# Mutating a nanobody against a TorD/DmsD family chaperone

The target is a TorD/DmsD family molecular chaperone from Deferribacterales.

Target sequence, possibly a single domain: MDYIKVNVISHILSVFFYDPKDIFADESEELFKEYEEVIRDYGSEYLDVFKNIKNSFYQLDLEELRVDYAKLFVGPFKLLAYPYGSVYLEEEKLLNGITTKEVEKLYLRANLELSDVKNVTADHIAVELEFISYMAHKLSENSNDNESLEILSEFIEKYYRPFASQLSKDIIKNAETEFYKNIGKMLELFTESLSNLDLSKKY

Starting nanobody, numbered sequentially along the chain: QVQLQESGGGLVQPGGSLRLSCAASGTPGFYSLNGWYRQAPGKERELVASIMVFSLISYAESVEGRFTISRDNVKNTLYLQMNSLKPEDTAMYYCRDFFGRSWGQGTQVTVSS

The two are predicted to dock like this:
Amino acid sequence: MDYIKVNVISHILSVFFYDPKDIFADESEELFKEYEEVIRDYGSEYLDVFKNIKNSFYQLDLEELRVDYAKLFVGPFKLLAYPYGSVYLEEEKLLNGITTKEVEKLYLRANLELSDVKNVTADHIAVELEFISYMAHKLSENSNDNESLEILSEFIEKYYRPFASQLSKDIIKNAETEFYKNIGKMLELFTESLSNLDLSKKY
Amino acid sequence: QVQLQESGGGLVQPGGSLRLSCAASGTPGFYSLNGWYRQAPGKERELVASIMVFSLISYAESVEGRFTISRDNVKNTLYLQMNSLKPEDTAMYYCRDFFGRSWGQGTQVTVSS
């Protein structure tokens, strides 16, 4: 596995799933420039979809982005693209399910704690993408870390891929802005790339 | 390229406290895997604490409960609050950006009676 690419792409995706008001302030041009440079260096197959995200951002104001964000990911009564694993993985489709607890256990095995800064659970897509990015970084520095490889493999196969593959389809279908539609496409591309991964091999 | 500057080190007695800061300048990146590392004489550099955005935090077992990592996104600054310091915490402390392209020069922490 190209752990550096997984680290970079998963991080960039995780950032785009936070509230636009928290991420896109007066420094958005510098953010997009930095991300384009690292994508060109480490994940060039994502460059076209990322440029679409960047270009669509500049065609919208922040309020348009926040309205689409709220409709897709926050809406209290309709599950358009609700970004939590338990909603996709469990029959009851509710927050804080059994799979949420299992994800928390994997974070603890990896010596990670979930901060209480915002009202998100461990299986929010942004948190899961941060976890993949963190674990890929660890493995890029020590590919012989068998425990980290086992944790990441179980996480991707059981909790991430079944969730993110369906979430990306819902985003692409329901997004009103090209910005979020292309984030959905980037998530889909990234999630599919992980399905070809042989996490059982060290070499 | 991001430039990192650590500060806040010094000499302190066992049981004391220090607060380390890492200021980032240059391209303002969004840091999800910002970490504090340390290197004692004759040892390899080890991760002390990491913080991703505001969600996931990791601590080395040897500092758990004594050290607290935090981040000020407005100032683009990473902090390490170190309490109940022990002689074995003596090391050069470094910060690192998410993409692994930058290290700071380090700040020395010495815990000695």

Every verdict on binding here comes from a prediction, as does every structure, and nothing is measured.

## 1. F30E/S32T/R96V

The calculation rates F30E/S32T/R96V about level with the starting design, which remains the parent. In CDR1, position 30 gives up target I23 and only grazes Y18, while T32 brushes target E34. In CDR3, valine cannot keep the salt bridge to target E141. Binder Y31 gains contacts with target V15, D22 and I23, which may offset the losses.

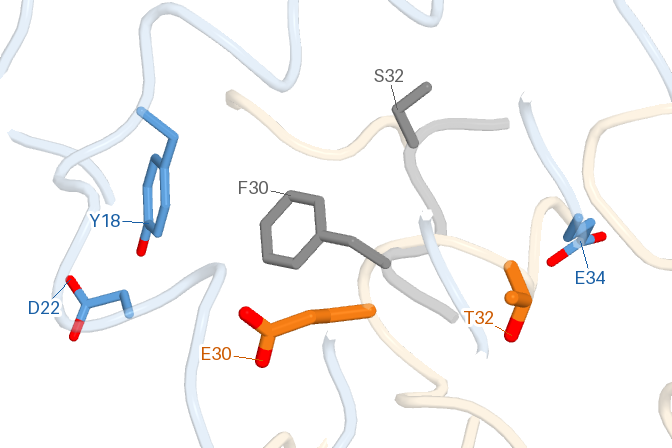
F30E and S32T near target Y18, D22 and E34, with the old binder laid onto the new pose, old side chains in gray, new ones in orange and target residues in blue. Here and below, any dashes link polar atoms that lie close in one sampled model; a bond that most other predictions lack is treated as absent in the text.

## 2. S32N/S55F/R96Y

S32N/S55F/R96Y makes no clear difference. Binder N32 hydrogen-bonds to target H11, and in CDR2 the F55 ring lies against target Y18, K118, V120, V127 and E130. Binder Y96 loses the bridge to target E141. Gains and losses may cancel, and the parent stays.

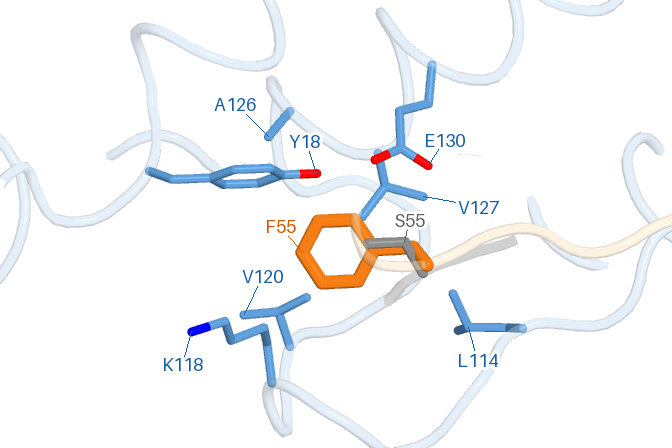
S55F among target Y18, K118, V120, V127 and E130.

## 3. G29A/S32R/F99L

G29A/S32R/F99L is neither favored nor disfavored. Binder A29 finds no lasting partner, while R32 forms a salt bridge with target E34. In CDR3, the smaller L99 keeps target V8, H11 and Y35 but lets go of E34 and V38. Binder F30 also leaves target I23.

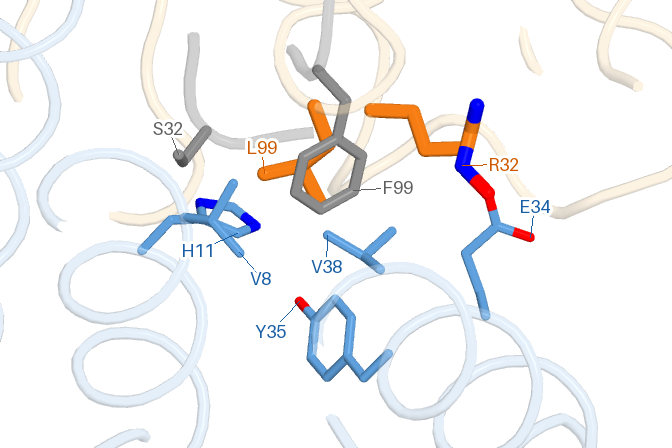
F99L and S32R with target V8, H11, E34, Y35 and V38.

## 4. S55G/F99L

With S55G/F99L, the prediction again holds steady. Binder G55 retains the backbone hydrogen bond to target S115. L99 keeps only target V38 from the phenylalanine's neighbors, and binder Y37 gains a hydrogen bond to target H137. Position 99 appears able to do without an aromatic ring.

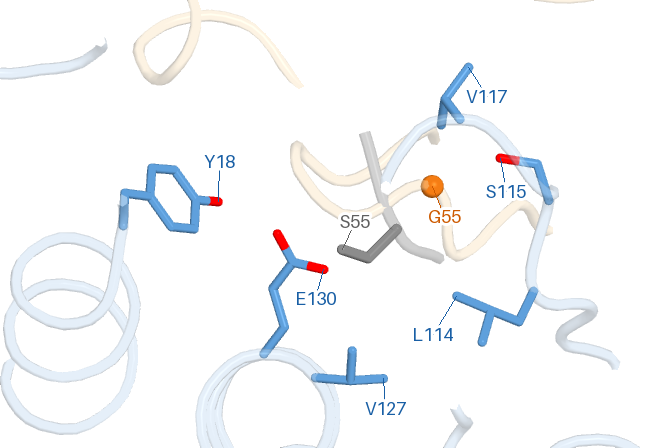
S55G beside target Y18, S115, V117 and E130.

## 5. S55G

On its own, S55G ties with the parent. The hydrogen bond to target S115 runs between backbones, so it survives removal of the side chain. That probably helps explain why serine, glycine and phenylalanine are all accommodated in this background.

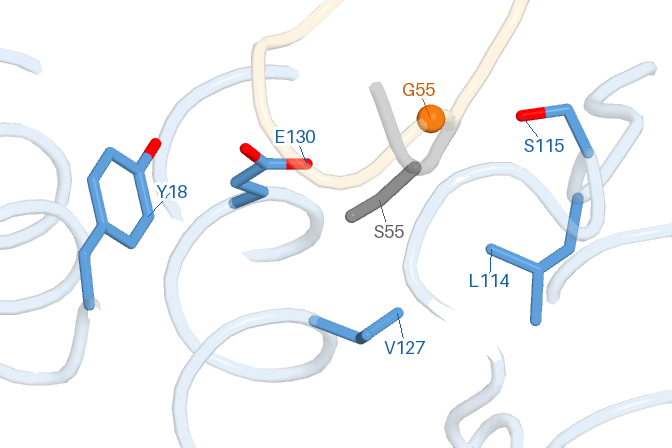
S55G with target Y18, L114, S115, V127 and E130.

## 6. F99D

F99D is disfavored by the calculation. The parent's ring sits among target V8, H11, E34, Y35 and V38, whereas aspartate holds no consistent contact. A short, charged side chain is probably a poor match for this largely nonpolar patch between helices, especially with the acidic E34 alongside.

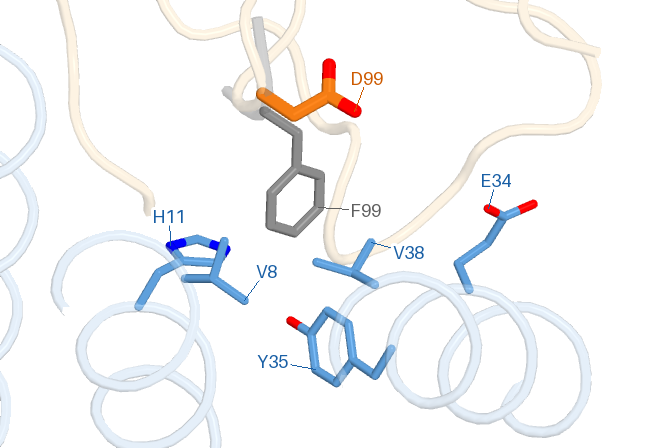
F99D facing target V8, H11, E34, Y35 and V38.

## 7. L56R

The calculation strongly disfavors L56R. In the parent, this CDR2 leucine nestles among target Y107, L114, V127, E130 and F131. With arginine, the nanobody cannot be placed reliably, so there are no new contacts to interpret. The likely problem is a long, charged side chain in a mostly hydrophobic pocket.

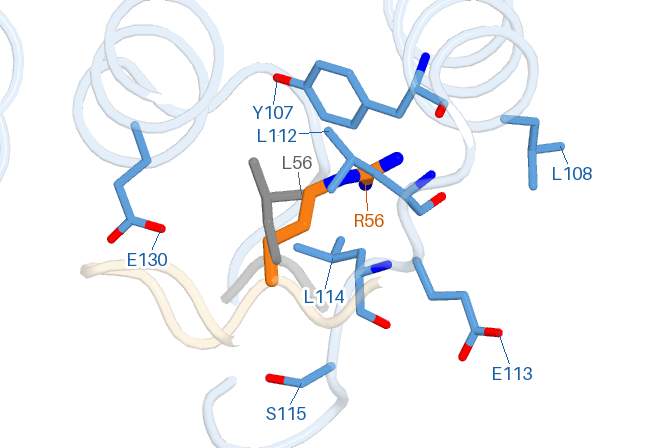
L56R laid onto the parent's pose, near target Y107, L112, L114 and E130.

## 8. S58N

S58N leaves the prediction essentially unchanged. The CDR2 asparagine stays against target Y134 and adds a hydrogen bond to the backbone of target N111, while binder F30 loses target I23. The extra bond brings no net benefit, and the starting design is still the parent.

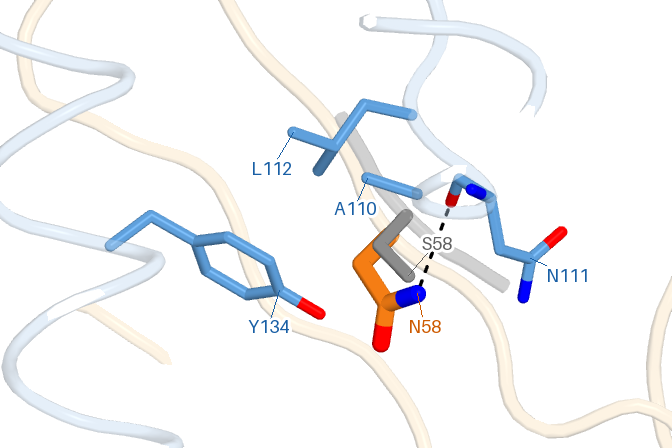
S58N next to target A110, N111, L112 and Y134.

## 9. M52I/F54R/F99L

M52I/F54R/F99L is strongly favored and becomes the parent. In CDR2, I52 keeps target E130 and Y134 and adds L112. Where F54 touched target V117, R54 lies against Y18, forms a salt bridge with D22 and bonds to E130 through its own backbone. In CDR3, L99 settles among target V8, V38 and Y42.

F99L brought no gain in earlier candidates, which points toward the CDR2 pair, and placing a positive charge by target D22 is a plausible reason. No candidate separates the contributions of that pair, though.

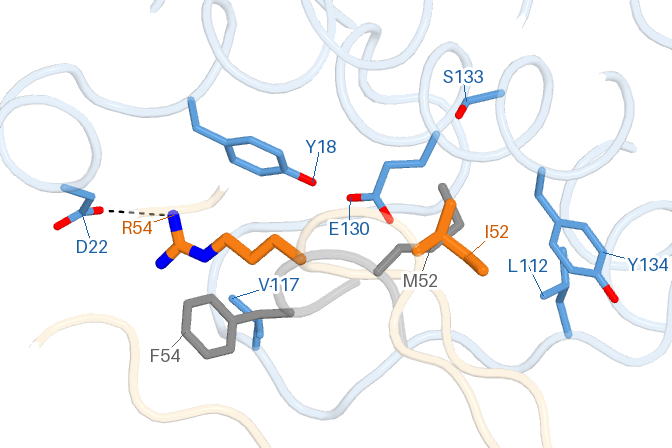
F54R and M52I with target Y18, D22, L112, E130 and Y134.

## 10. R54K

R54K comes out even with the new parent, so arginine stays. Lysine preserves the contact with target Y18, the bridge to D22 and the backbone bond to E130, and adds a backbone bond to S115. Either long, positive side chain seems to serve.

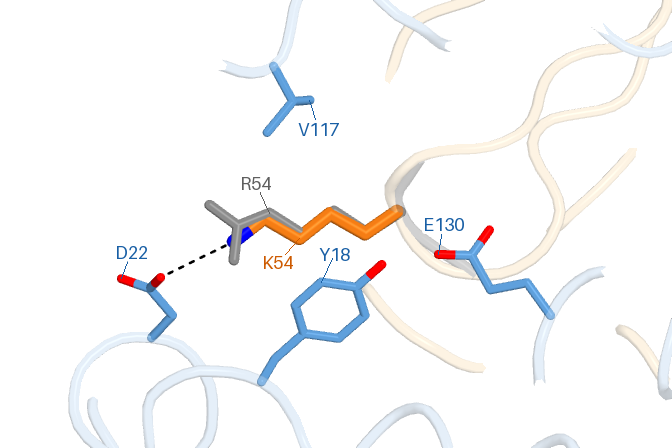
R54K near target Y18, D22, V117 and E130.

## 11. P28V/V53T/S58P

P28V/V53T/S58P is disfavored by a wide margin. Binder V53 had touched target H11, S14, V15 and E130, but the more polar threonine keeps only E130, without the backbone hydrogen bond. P58 loses serine's bond to target N111, and V28 slips off target E27. Binder I52 also leaves target L112, E130 and Y134. This suggests a broader shift of CDR2, though no single mutation can be blamed.

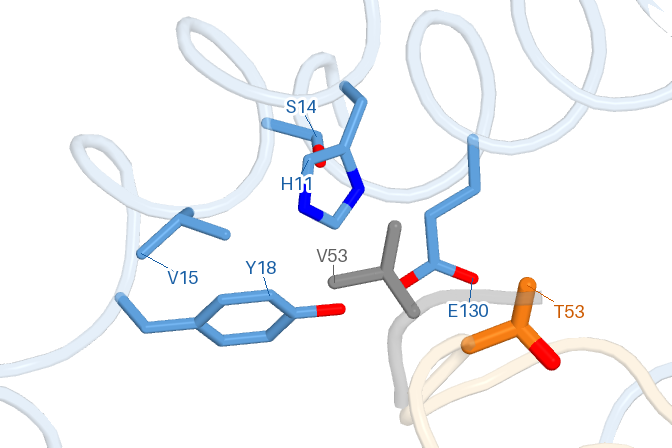
V53T beside target H11, S14, V15, Y18 and E130.

## 12. S55L/L56F/R96Q

The calculation heavily disfavors S55L/L56F/R96Q. Binder F56 has the same neighbors as the leucine, but binder positions 53, 55 and 56 all lose their backbone hydrogen bonds to target E130. L55 also lacks serine's hydrogen bond to target Y18, and Q96 drops the bridge to target E141. Extra bulk may push CDR2 out of position, although the mutations are not separated here.

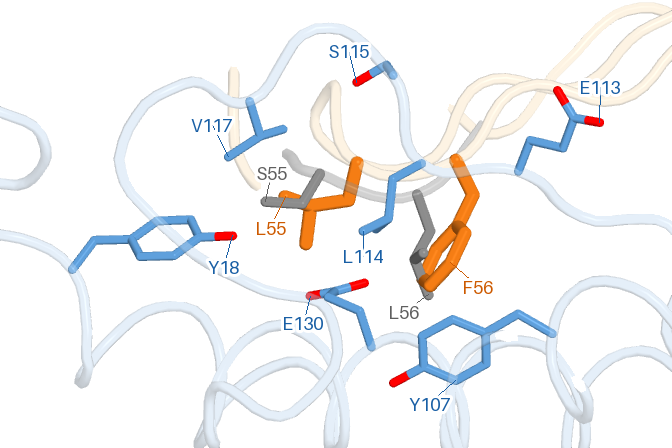
L56F and S55L among target Y18, Y107, L114, S115 and E130.

## 13. F30K

F30K is favored by the calculation and is carried forward. The CDR1 phenylalanine rested against target I23. Lysine instead hydrogen-bonds to the backbone of target D22 and I23 and forms a salt bridge with D26. This acidic stretch seems to suit a positive hydrogen-bond donor, consistent with the lack of gain when candidate 1 put glutamate here.

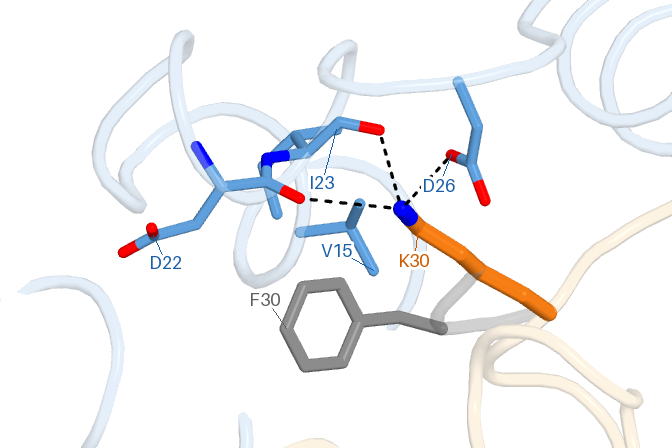
F30K with target V15, D22, I23 and D26.

## 14. P28I/S58Y

The calculation favors P28I/S58Y, making it the parent. Binder Y58 trades a hydrogen bond to the target N111 backbone for packing against N111 and L112. I28, like the proline, only skims target E30 and E34, but its neighbor T27 now rests on target E34 and E37. The gain could come from the tyrosine's broad surface, from CDR1 settling differently without proline, or from both.

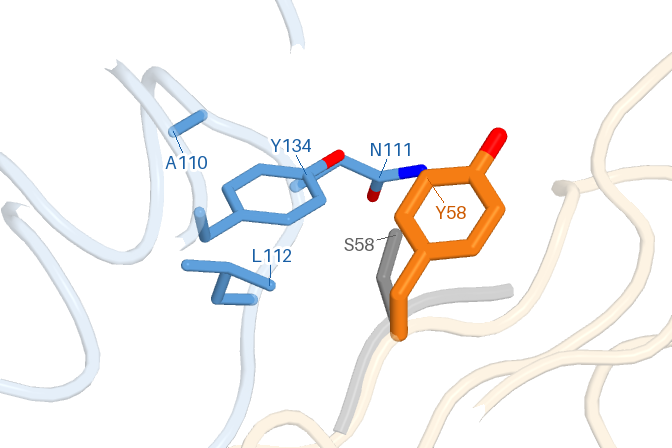
S58Y alongside target A110, N111, L112 and Y134.

## 15. S32E/R101M

S32E/R101M is disfavored. Both original residues engage target E34, S32 through a hydrogen bond and R101, in CDR3, through a salt bridge. Binder E32 bonds to target H11 and Y35 instead, M101 merely brushes target Y42, and T27 leaves target K33, E34 and E37. Adding a negative charge while removing a positive one probably suits this acidic helix poorly.

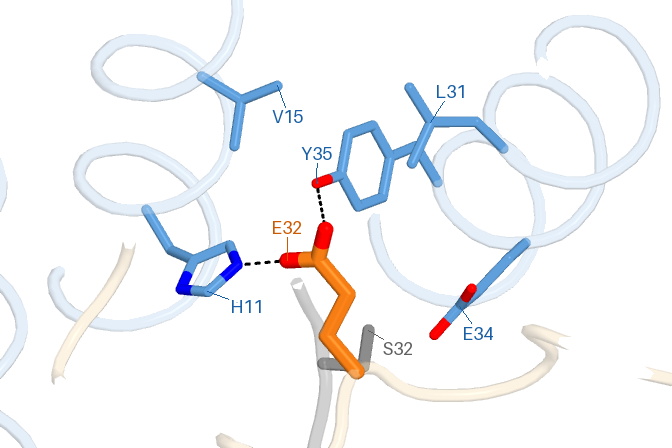
S32E near target H11, V15, L31, E34 and Y35.

## 16. I57V

I57V has no appreciable effect, and isoleucine is kept. The shorter CDR2 side chain loses its contact with target S115, but the backbone hydrogen bond to target E113 remains. That backbone pairing appears to be the position's main job.

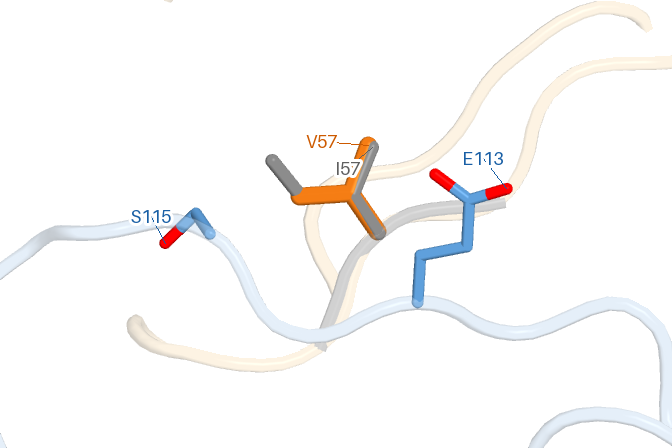
I57V beside target E113 and S115.

## 17. I52V

The calculation shows no real preference between I52V and the parent. Valine still meets target E130 and Y134 but no longer reaches L112. That contact looks dispensable here, although I52 stays in the design.

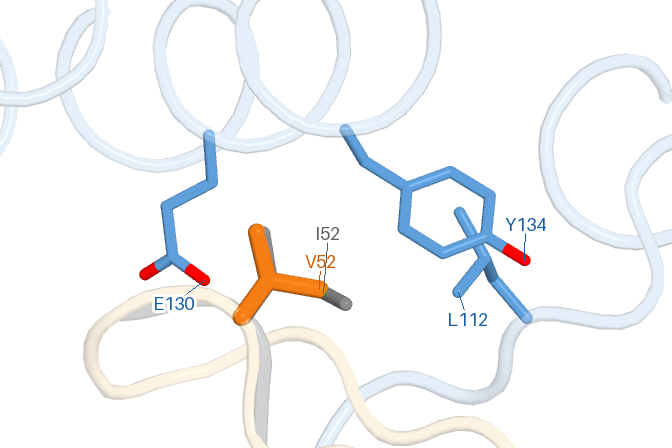
I52V with target L112, E130 and Y134.

## 18. R96F/F98Y

R96F/F98Y is disfavored and is not kept. Binder F96 loses the salt bridge to target E141. Also in CDR3, Y98 hydrogen-bonds to target N7 and S133, but gives up the phenylalanine's packing against V8 and H11 and its backbone bonds to N7 and H137. Candidates 1 and 2 lost the E141 bridge without a net penalty, so position 98 may matter more, though those candidates had a different parent.

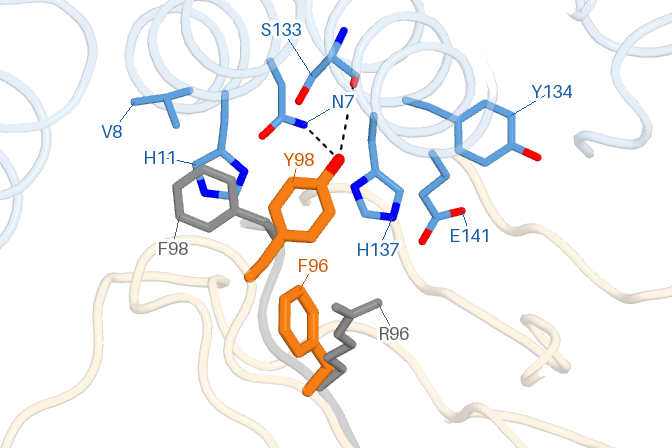
F98Y and R96F among target N7, V8, H11, S133, H137 and E141.

## The resulting design

The best design is candidate 14, which carries P28I/F30K/M52I/F54R/S58Y/F99L. The calculation strongly favors it over the start and predicts its interface with confidence.

Final sequence: QVQLQESGGGLVQPGGSLRLSCAASGTIGKYSLNGWYRQAPGKERELVASIIVRSLIYYAESVEGRFTISRDNVKNTLYLQMNSLKPEDTAMYYCRDFLGRSWGQGTQVTVSS

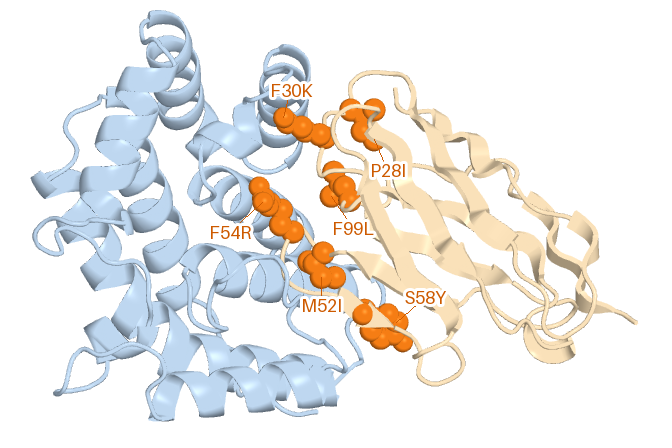
The whole final complex, with the target in pale blue, the binder in pale orange and side chains that differ from the start as orange spheres.

## What this target wants from a binder

The predictions favor an interface built around CDR2. Binder L56 fills the pocket lined by target Y107, L114, V127 and F131, while the surrounding binder backbone hydrogen-bonds to target E113, S115 and E130. The best designs pair this with a branched hydrophobic residue at 52, valine at 53, and arginine or lysine at 54 facing target D22. Tyrosine at 58, against target N111 and L112, is favored in combination with isoleucine at 28.

In the other loops, the predictions favor positive or neutral polar groups facing the target's acids: binder K30 near target D22 and I23, and binder S32 and R101 at target E34. CDR3 does well with hydrophobic side chains near target V8 and V38, namely phenylalanine at 98 and leucine or phenylalanine at 99.

The clearest things to avoid are charges in the hydrophobic sites, as with L56R and F99D. Combined mutations also argue, less directly, against making the binder more negative near target E34, and against bulk or proline that disturbs CDR2 and its backbone bonds to target E130.